# Shaping an antibody to a Clostridioides phage protein

How does an antibody hold a surface where greasy side chains lie among acids and bases? Covering nonpolar groups releases water, but covering a charge is costly unless it finds a partner. This phage protein from Clostridioides poses that problem across its helices and an adjoining loop.

Target sequence: MNKIQKDKVDKYKNILKRLDNAEAYYNQLDDSKFKDIEKSSAYITLCNLIKEAGELYIELKEENIMVSRWN

Starting antibody Fv: VH: QVQLQESGPGLVKPSETLSLTCTVSGGSIREVRVYWTWIRQSPGKGLEWIGHINISGNTYYNPSLKSRLTISIDTSKTQFSLKLSSVTAADTAIYYCVRDDLKDNKIIWGQGTMVTVSS VL: DIQMTQSPSSLSASVGDRVTITCQASQDIRFEFNWYQQKPGKAPKLLIYDASNLQTGVPSRFSGSGSGTDFTFTISSLQPEDIATYFCQHDSLDESAFGGGTKVEIK

Folding the sequences together gives this model.
Amino acid sequence: MNKIQKDKVDKYKNILKRLDNAEAYYNQLDDSKFKDIEKSSAYITLCNLIKEAGELYIELKEENIMVSRWN
Amino acid sequence: QVQLQESGPGLVKPSETLSLTCTVSGGSIREVRVYWTWIRQSPGKGLEWIGHINISGNTYYNPSLKSRLTISIDTSKTQFSLKLSSVTAADTAIYYCVRDDLKDNKIIWGQGTMVTVSS
Amino acid sequence: DIQMTQSPSSLSASVGDRVTITCQASQDIRFEFNWYQQKPGKAPKLLIYDASNLQTGVPSRFSGSGSGTDFTFTISSLQPEDIATYFCQHDSLDESAFGGGTKVEIK
């Protein structure tokens, strides 16, 4: 695995860590305090991270680089 | 406990659109690491993955169905749906909705609903 | 796209026998591979995930092994309640495919 590929794997692992942290924060929010929690910046952050993780997973898979699926 | 129930017409005429809804109860449809999945089963083709969607709107479809297929999610109704256009007898199958949780490898299947494509 | 070739299509064995089912992927799918059991009139039930991990509540007589392209499912001692059809599945973020199934019967 070359340096560019190692950097992609590190980026993917970083995204998964950020996703875990963002999900923990979101799950602690009191939904009753939001008019629409799906429009909160916390939820939008979660959705953006999961999308970015998915795109990078597919890119790495196409390069035959083994990474964990979301865990 | 999360439960899934498929609903929709059991009989669809050729060339029309097959439309199914999966109702999710006992849990949230907003979990970001879950893929809401459609799978069908027929005597001729066995089990066939149709496609799936996550809450952020990422969709992936079986290439053989992609040109006729739409999967969507409605968080206000706690539902996700399947539309398959221009159906033929080859689309006759039992259709399952499936909750595929990629974080904990937990998979929940609906009971399945029979759809027959016939005149 | 990835095709799964499952063998055999059916088998008949006695209670207590060791049963082996195989699946071959058309290309390297790493460990993105599951095994299911389906009884008549029921949805498939996940037995093995990520090639070798036993799902919670599944008896230890069931096992899976392999990686890459060649995968094996084993029932170490066949029981009467194991009469079912078994399916392999490749399951990735952007694609999934099932094997043709193996119908297991008791002699």
């Amino acid at each position: 695995m070359n340096k560019i590929q190692k950097d992609k794997v590190d980026k993917y692992k970083n995204i998964l860590k950020r996703l875990d942290n963002a999900e923990a924060y979101y799950n602690q929010l009191d939904d009753s305090k939001f008019k629409d929690i799906e429009k909160s910046s916390a939820y939008i952050t979660l959705c953006n991270l999961i999308k970015e993780a998915g795109e990078l997973y597919i890119e790495l898979k196409e390069e035959n680089i083994m990474v964990s699926r979301w865990n | 406990q999360v439960q899934l129930q498929e609903s929709g017409p059991g009989l669809v005429k050729p060339s029309e659109t097959l439309s199914l809804t999966c109702t999710v109860s006992g849990g949230s449809i907003r979990e970001v690491r879950v893929y809401w999945t459609w799978i069908r089963q027929s005597p001729g083709k066995g089990l066939e993955w149709i496609g799936h969607i996550n809450i952020s709107g990422n969709t992936y479809y079986n290439p053989s169905l992609k040109s006729r297929l739409t999967i969507s999610i409605d968080t206000s109704k706690t539902q996700f749906s399947l539309k398959l256009s221009s159906v033929t007898a080859a689309d006759t199958a039992i259709y399952y909705c499936v909750r595929d949780d990629l974080k904990d490898n937990k998979i929940i299947w609906g009971q399945g609903t029979m759809v027959t494509v016939s005149s | 796209d990835i095709q799964m070739t499952q063998s055999p299509s059916s088998l008949s064995a006695s209670v207590g026998d060791r049963v082996t089912i195989t699946c071959q992927a058309s290309q390297d799918i790493r460990f993105e591979f599951n095994w299911y059991q389906q009884k008549p009139g029921k949805a498939p039930k996940l037995l093995i995930y990520d090639a070798s991990n036993l799902q919670t509540g599944v008896p230890s007589r069931f096992s899976g092994s392999g990686s890459g392209t060649d995968f094996t499912f084993t029932i170490s001692s066949l029981q009467p309640e194991d009469i079912a059809t078994y399916f392999c599945q490749h399951d990735s973020l952007d694609e999934s495919a099932f094997g043709g199934g193996t119908k297991v019967e008791i002699k």

Nothing here was made or assayed, so structures and binding effects alike are predictions. Antibody residues are marked heavy or light and numbered sequentially along each chain; all others are the target's. Each mutant is built on the best design so far, the incumbent, and compared with it.

## Heavy Y60W and light D94Y

What do larger aromatics do in CDR-H2 and CDR-L3? The mutant is computed to be strongly unfavorable. Heavy Y60 grazed target I58, while light D94 lay against I58 and formed a salt bridge with K61. No reliable pose emerges, so neither change can be singled out.

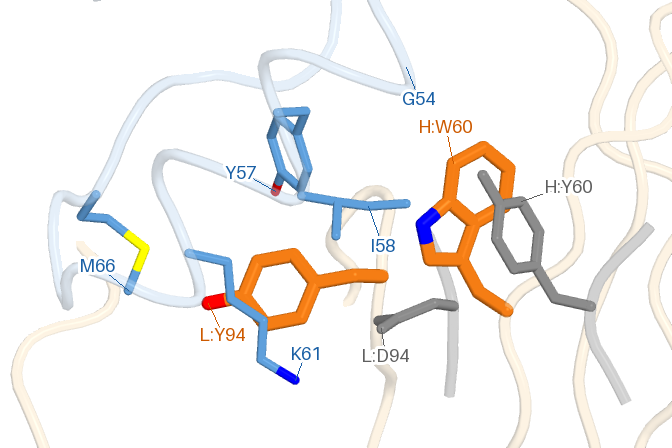
Light D94Y and heavy Y60W near target Y57, I58 and K61, with old side chains gray, new ones orange and target residues blue. Only one of the repeated predictions is pictured each time, with dashes for its possible hydrogen bonds; the text counts only contacts that most of the models share.

## Heavy I55A

What happens when this CDR-H2 side chain shrinks? The mutant outperforms in silico and becomes the incumbent. Isoleucine rested on target Y43, which alanine hardly reaches, and light R30 gains a hydrogen bond to the N64 backbone. Less bulk may let the antibody settle differently.

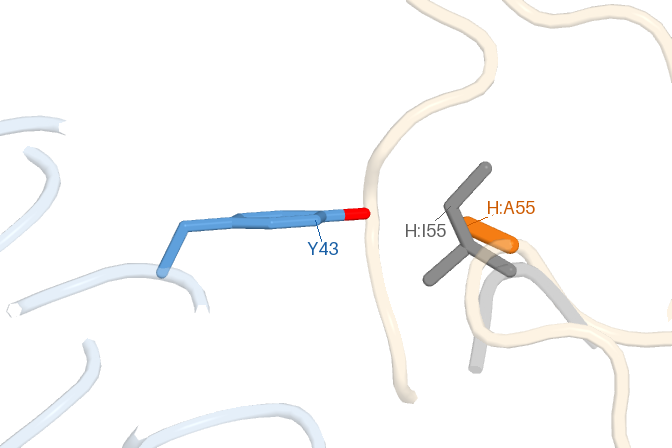
Heavy I55A beside target Y43.

## Heavy S56I and heavy N105I

How do isoleucines fare in CDR-H2 and CDR-H3? This mutant is expected to be a weaker binder. Heavy I56 extends serine's contact with C47 to Y43 and I50, while heavy position 105 loses a faint touch on N71. However, heavy R30 and V32 lose contacts with Y43, and heavy K103 its salt bridge to E23. Local packing apparently comes at a price elsewhere.

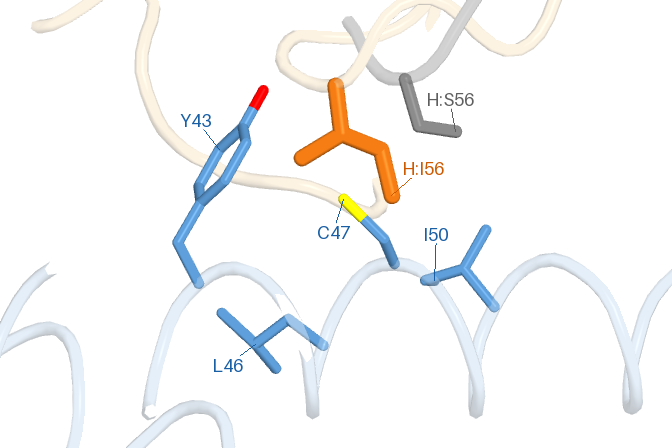
Heavy S56I with target Y43, C47 and I50.

## Heavy R33F and heavy Y60L

What about nonpolar replacements in CDR-H1 and CDR-H2? The pair underperforms badly in silico, with no dependable pose. Heavy R33 paired with D20 and E23 and lay against L19 and W70; heavy Y60 covered I58. Phenylalanine cannot balance those acids, a plausible but unisolated cause.

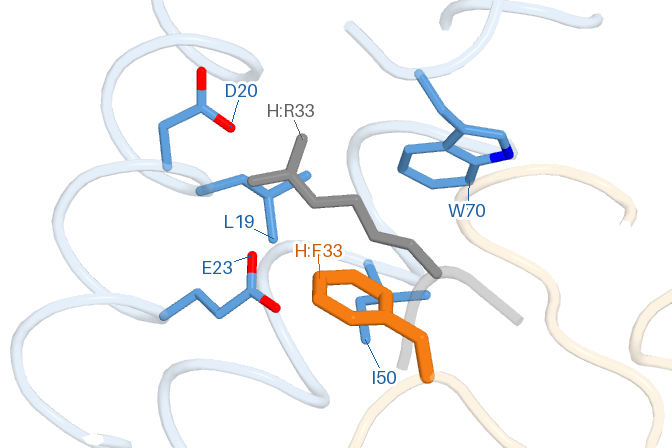
Heavy R33F among target L19, D20, E23 and W70.

## Light L93F

How does a ring compare with leucine in CDR-L3? The change is computed to be unfavorable. Phenylalanine keeps leucine's contacts with G54, Y57 and W70 but loses I58. Although light E32 gains a salt bridge to R69, CDR-L1 loses contacts with N64 and M66, suggesting that the ring shifts the light chain.

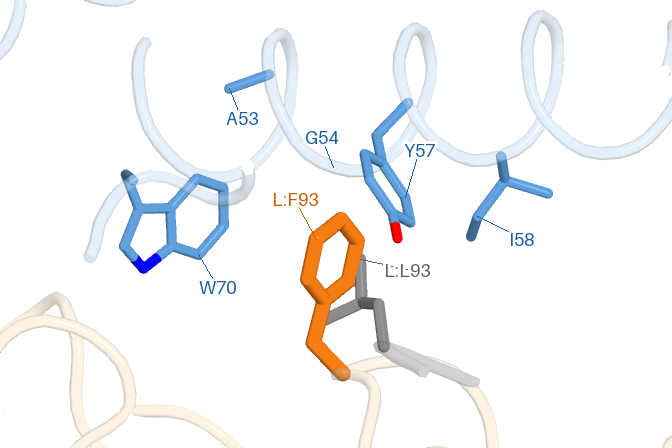
Light L93F against target G54, Y57, I58 and W70.

## Light I29L and light D91L

What follows from leucines in CDR-L1 and CDR-L3? The mutant is expected to be a stronger binder, and both changes enter the incumbent. Light position 29 has no stable target contact either way. Light L91 packs against R69 in place of aspartate's salt bridge, and heavy D100 and light E32 now pair with that arginine. Its charge stays balanced, which may explain the gain, though neither change is tested alone.

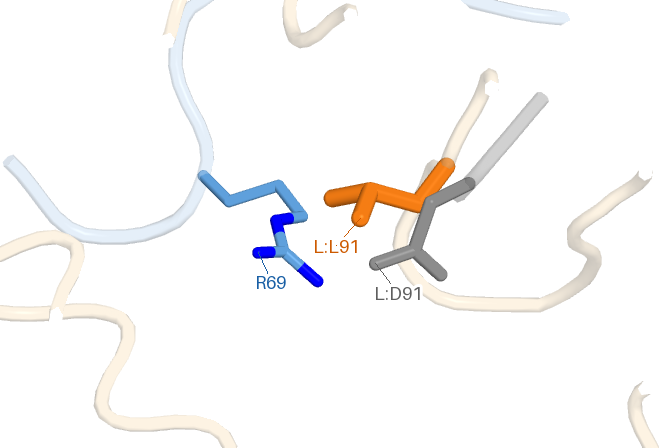
Light D91L beside target R69.

## Heavy L102I and light S92R

What do an isomer in CDR-H3 and an arginine in CDR-L3 bring? The mutant performs about like the incumbent in silico, and neither change is kept. Heavy I102 retains R69 but loses W70. Light R92 trades serine's contact with Y57 for K61 and M66, where repulsion from the lysine may offset the new packing.

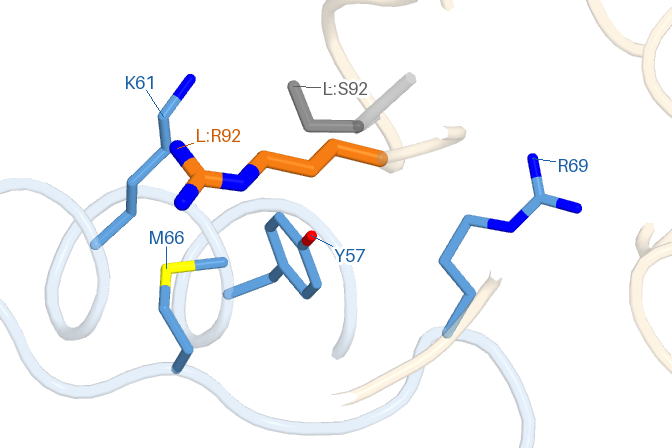
Light S92R near target Y57, K61 and M66.

## Heavy N105V and light D94Q

How about valine in CDR-H3 and a neutral amide in CDR-L3? The pair is computed to be unfavorable. Heavy position 105 makes no lasting target contact before or after. Light Q94 only brushes I58 and K61, so aspartate's lost packing and salt bridge are the likelier cause.

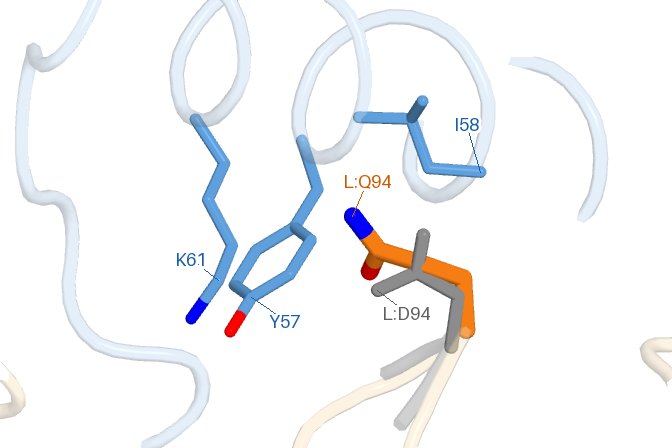
Light D94Q with target Y57, I58 and K61.

## Light E32T

What happens when this CDR-L1 acid becomes threonine? The change is computed to be roughly neutral and is not adopted. Packing and a salt bridge with R69 dwindle to a light touch, while light E95 gains packing on K61. Perhaps heavy D100 is partner enough for R69.

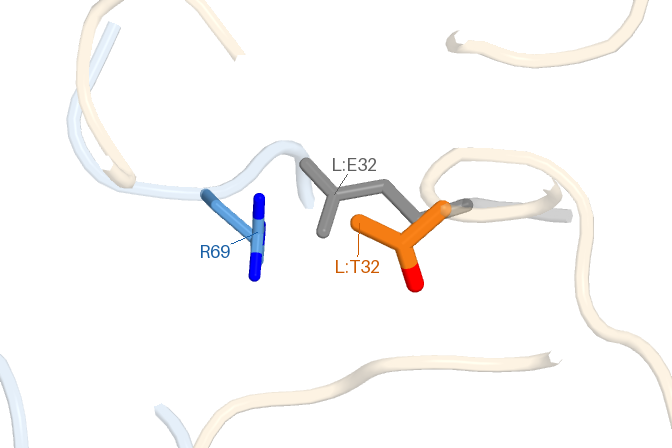
Light E32T beside target R69.

## Light F31W and light L91A

What if CDR-L1 grows while CDR-L3 shrinks? Predicted binding is essentially unchanged, and the incumbent stays. Phenylalanine skimmed M66 and V67, whereas tryptophan lies against V67 and S68; alanine gives up most of leucine's contact with R69. The effects may cancel, or both may be small.

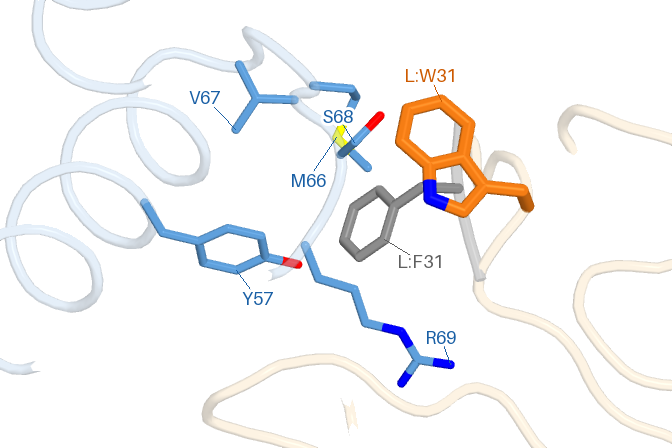
Light F31W along target M66, V67 and S68.

## Heavy V32G and light L93I

What comes of glycine in CDR-H1 and isoleucine in CDR-L3? The mutant underperforms in silico. Glycine surrenders valine's packing on Y43, L46 and I50, and heavy R30 loses its backbone hydrogen bond to Y43. Light I93 keeps Y57 and exchanges G54 for I58 and R69. The vacated nonpolar patch is a likely cost, though either change could contribute.

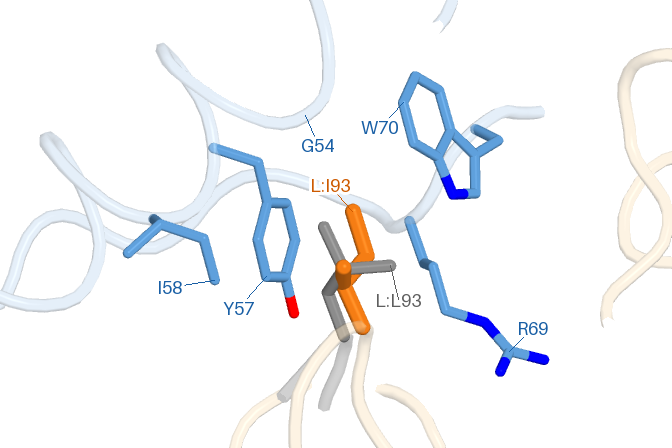
Light L93I with target G54, Y57, I58 and R69.

## Heavy N58A and light R30Q

How do alanine in CDR-H2 and glutamine in CDR-L1 compare? The mutant is expected to bind about as well as the incumbent, which remains. Heavy N58 had only fleeting contact with I50 and K51, and alanine loses it. Light Q30 rests on M66 as arginine did, so that contact seems not to need a charge.

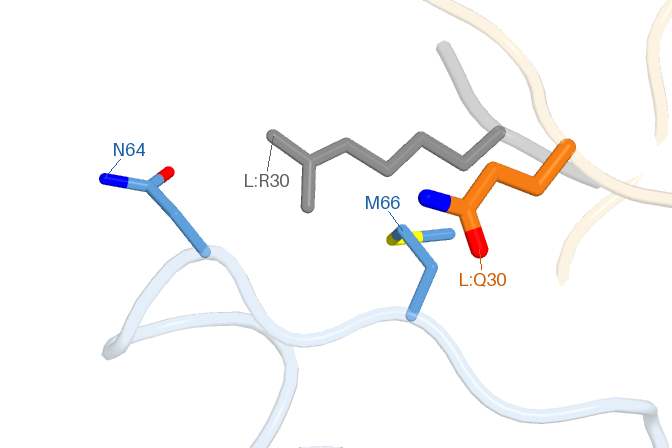
Light R30Q near target N64 and M66.

## Heavy N54D and light F31I

What do an acid in CDR-H2 and isoleucine in CDR-L1 do together? They are computed to be unfavorable. Heavy position 54 grazes I50 in both forms, while light I31 turns a marginal contact with M66 into packing. An unpaired charge near I50 could be costly, but the contacts give no clear explanation.

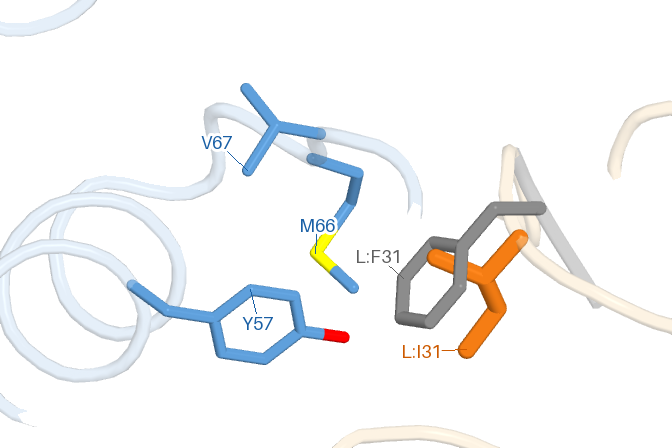
Light F31I near target Y57, M66 and V67.

## Heavy R33N and light L91A

What about shorter side chains in CDR-H1 and CDR-L3? A weaker binder is expected. Heavy N33 hydrogen-bonds to E23 and touches W70, but lacks arginine's salt bridges to D20 and E23 and its packing on L19. Light A91 lets go of R69. Since light L91A appeared in a neutral mutant, suspicion falls on the lost arginine.

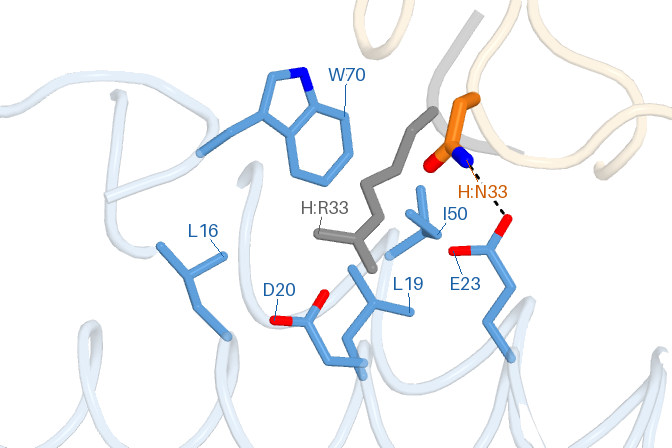
Heavy R33N among target L19, D20, E23 and W70.

## Heavy V32N

How does a polar residue of similar size behave in CDR-H1? The change is computed to be highly unfavorable. Asparagine still meets Y43 and I50, even hydrogen-bonding to Y43, but loses L46, and the heavy R30 backbone bond to Y43 disappears. An amide probably sheds water here with too little compensation.

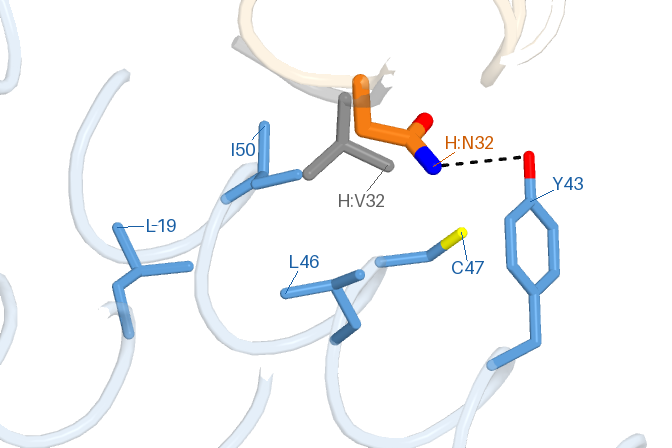
Heavy V32N against target Y43, L46 and I50.

## Heavy R33G and light F31W

What happens with glycine in CDR-H1 and tryptophan in CDR-L1? The mutant underperforms by a wide margin in silico. Glycine abandons L19, D20 and E23 and scarcely reaches I50, while light W31 moves onto Y57 and R69. That tryptophan was tolerated in another pairing, again implicating the loss of heavy R33.

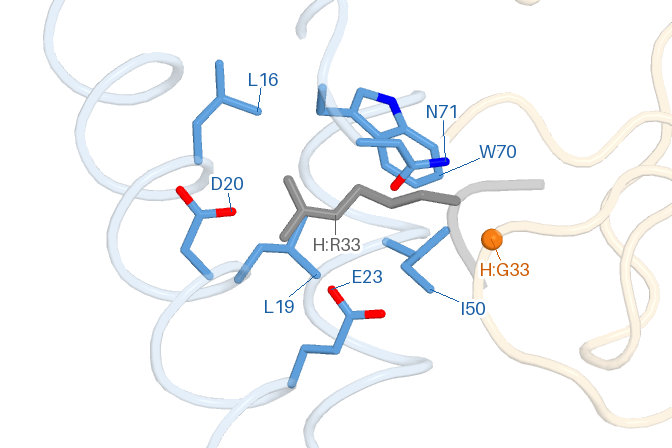
Heavy R33G near target L19, D20, E23 and I50.

## Heavy I107Y and light F31I

What do tyrosine in CDR-H3 and isoleucine in CDR-L1 produce? The pair outperforms in silico, and both join the incumbent. Neither new residue holds a steady target contact. Instead, heavy N105 hydrogen-bonds to R69, light R30 reaches V67, and light E32 swaps its R69 salt bridge for a hydrogen bond to S68. The benefit looks indirect, and since light F31I also appeared in an unfavorable pair, it earns no separate credit.

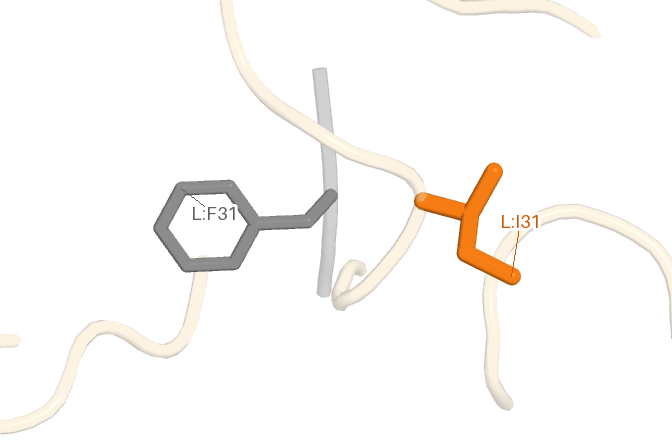
Light F31I, with the old binder laid onto the new pose and no target residue close enough to draw.

## Light D94F

What does a ring do in place of this CDR-L3 acid? The mutant is expected to be a much weaker binder. Phenylalanine covers G54, Y57 and I58 but forfeits the salt bridge to K61, and contacts with V67, S68 and R69 fall away elsewhere. With the tyrosine and glutamine mutants, this suggests that a small acid suits the position.

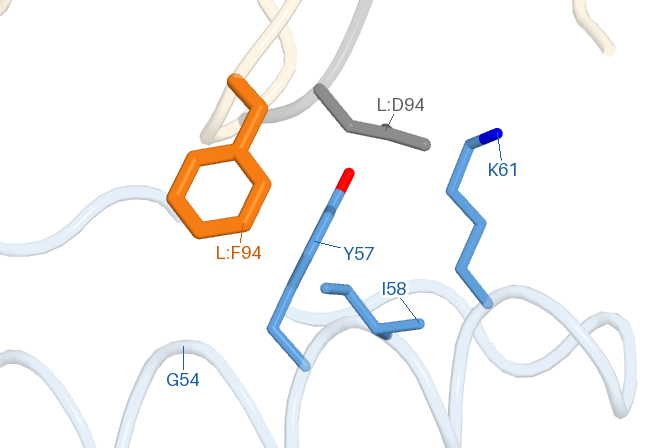
Light D94F with target G54, Y57, I58 and K61.

## What the target wants

The best design carries heavy I55A and I107Y with light I29L, F31I and D91L. It far outperforms the start in silico, with a confidently modelled interface.

Final sequence: VH: QVQLQESGPGLVKPSETLSLTCTVSGGSIREVRVYWTWIRQSPGKGLEWIGHINASGNTYYNPSLKSRLTISIDTSKTQFSLKLSSVTAADTAIYYCVRDDLKDNKYIWGQGTMVTVSS VL: DIQMTQSPSSLSASVGDRVTITCQASQDLRIEFNWYQQKPGKAPKLLIYDASNLQTGVPSRFSGSGSGTDFTFTISSLQPEDIATYFCQHLSLDESAFGGGTKVEIK

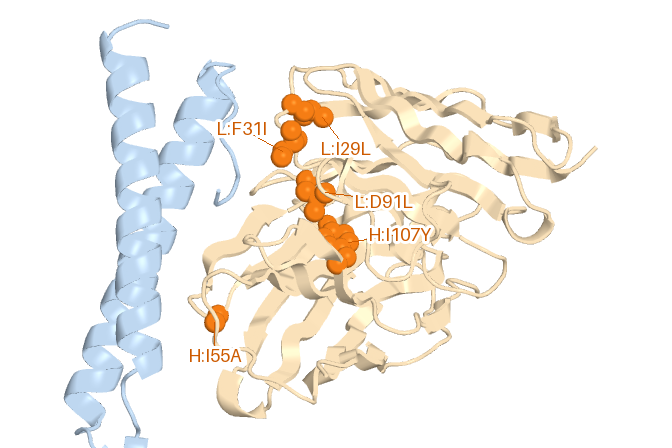
The final complex, with the target pale blue, the binder pale orange and side chains that differ from the start as orange spheres.

The predictions favor matching charges at two places: heavy R33, supported by heavy K103, against target D20 and E23, and light D94, alongside light E95, against K61. They also favor compact nonpolar residues, with heavy V32 on Y43, L46 and I50, and light L93 on G54 and Y57. Target R69 appears well served by packing from light L91 and heavy L102, a salt bridge from heavy D100 and a hydrogen bond from heavy N105.

Alanine is preferred to isoleucine at heavy 55, while light positions 30 to 32 seem comparatively forgiving. The computed results argue against removing the charge at heavy 33 or light 94, putting an amide at heavy 32, or placing phenylalanine at light 93. Extra packing at one position is a poor guide when contacts elsewhere are lost.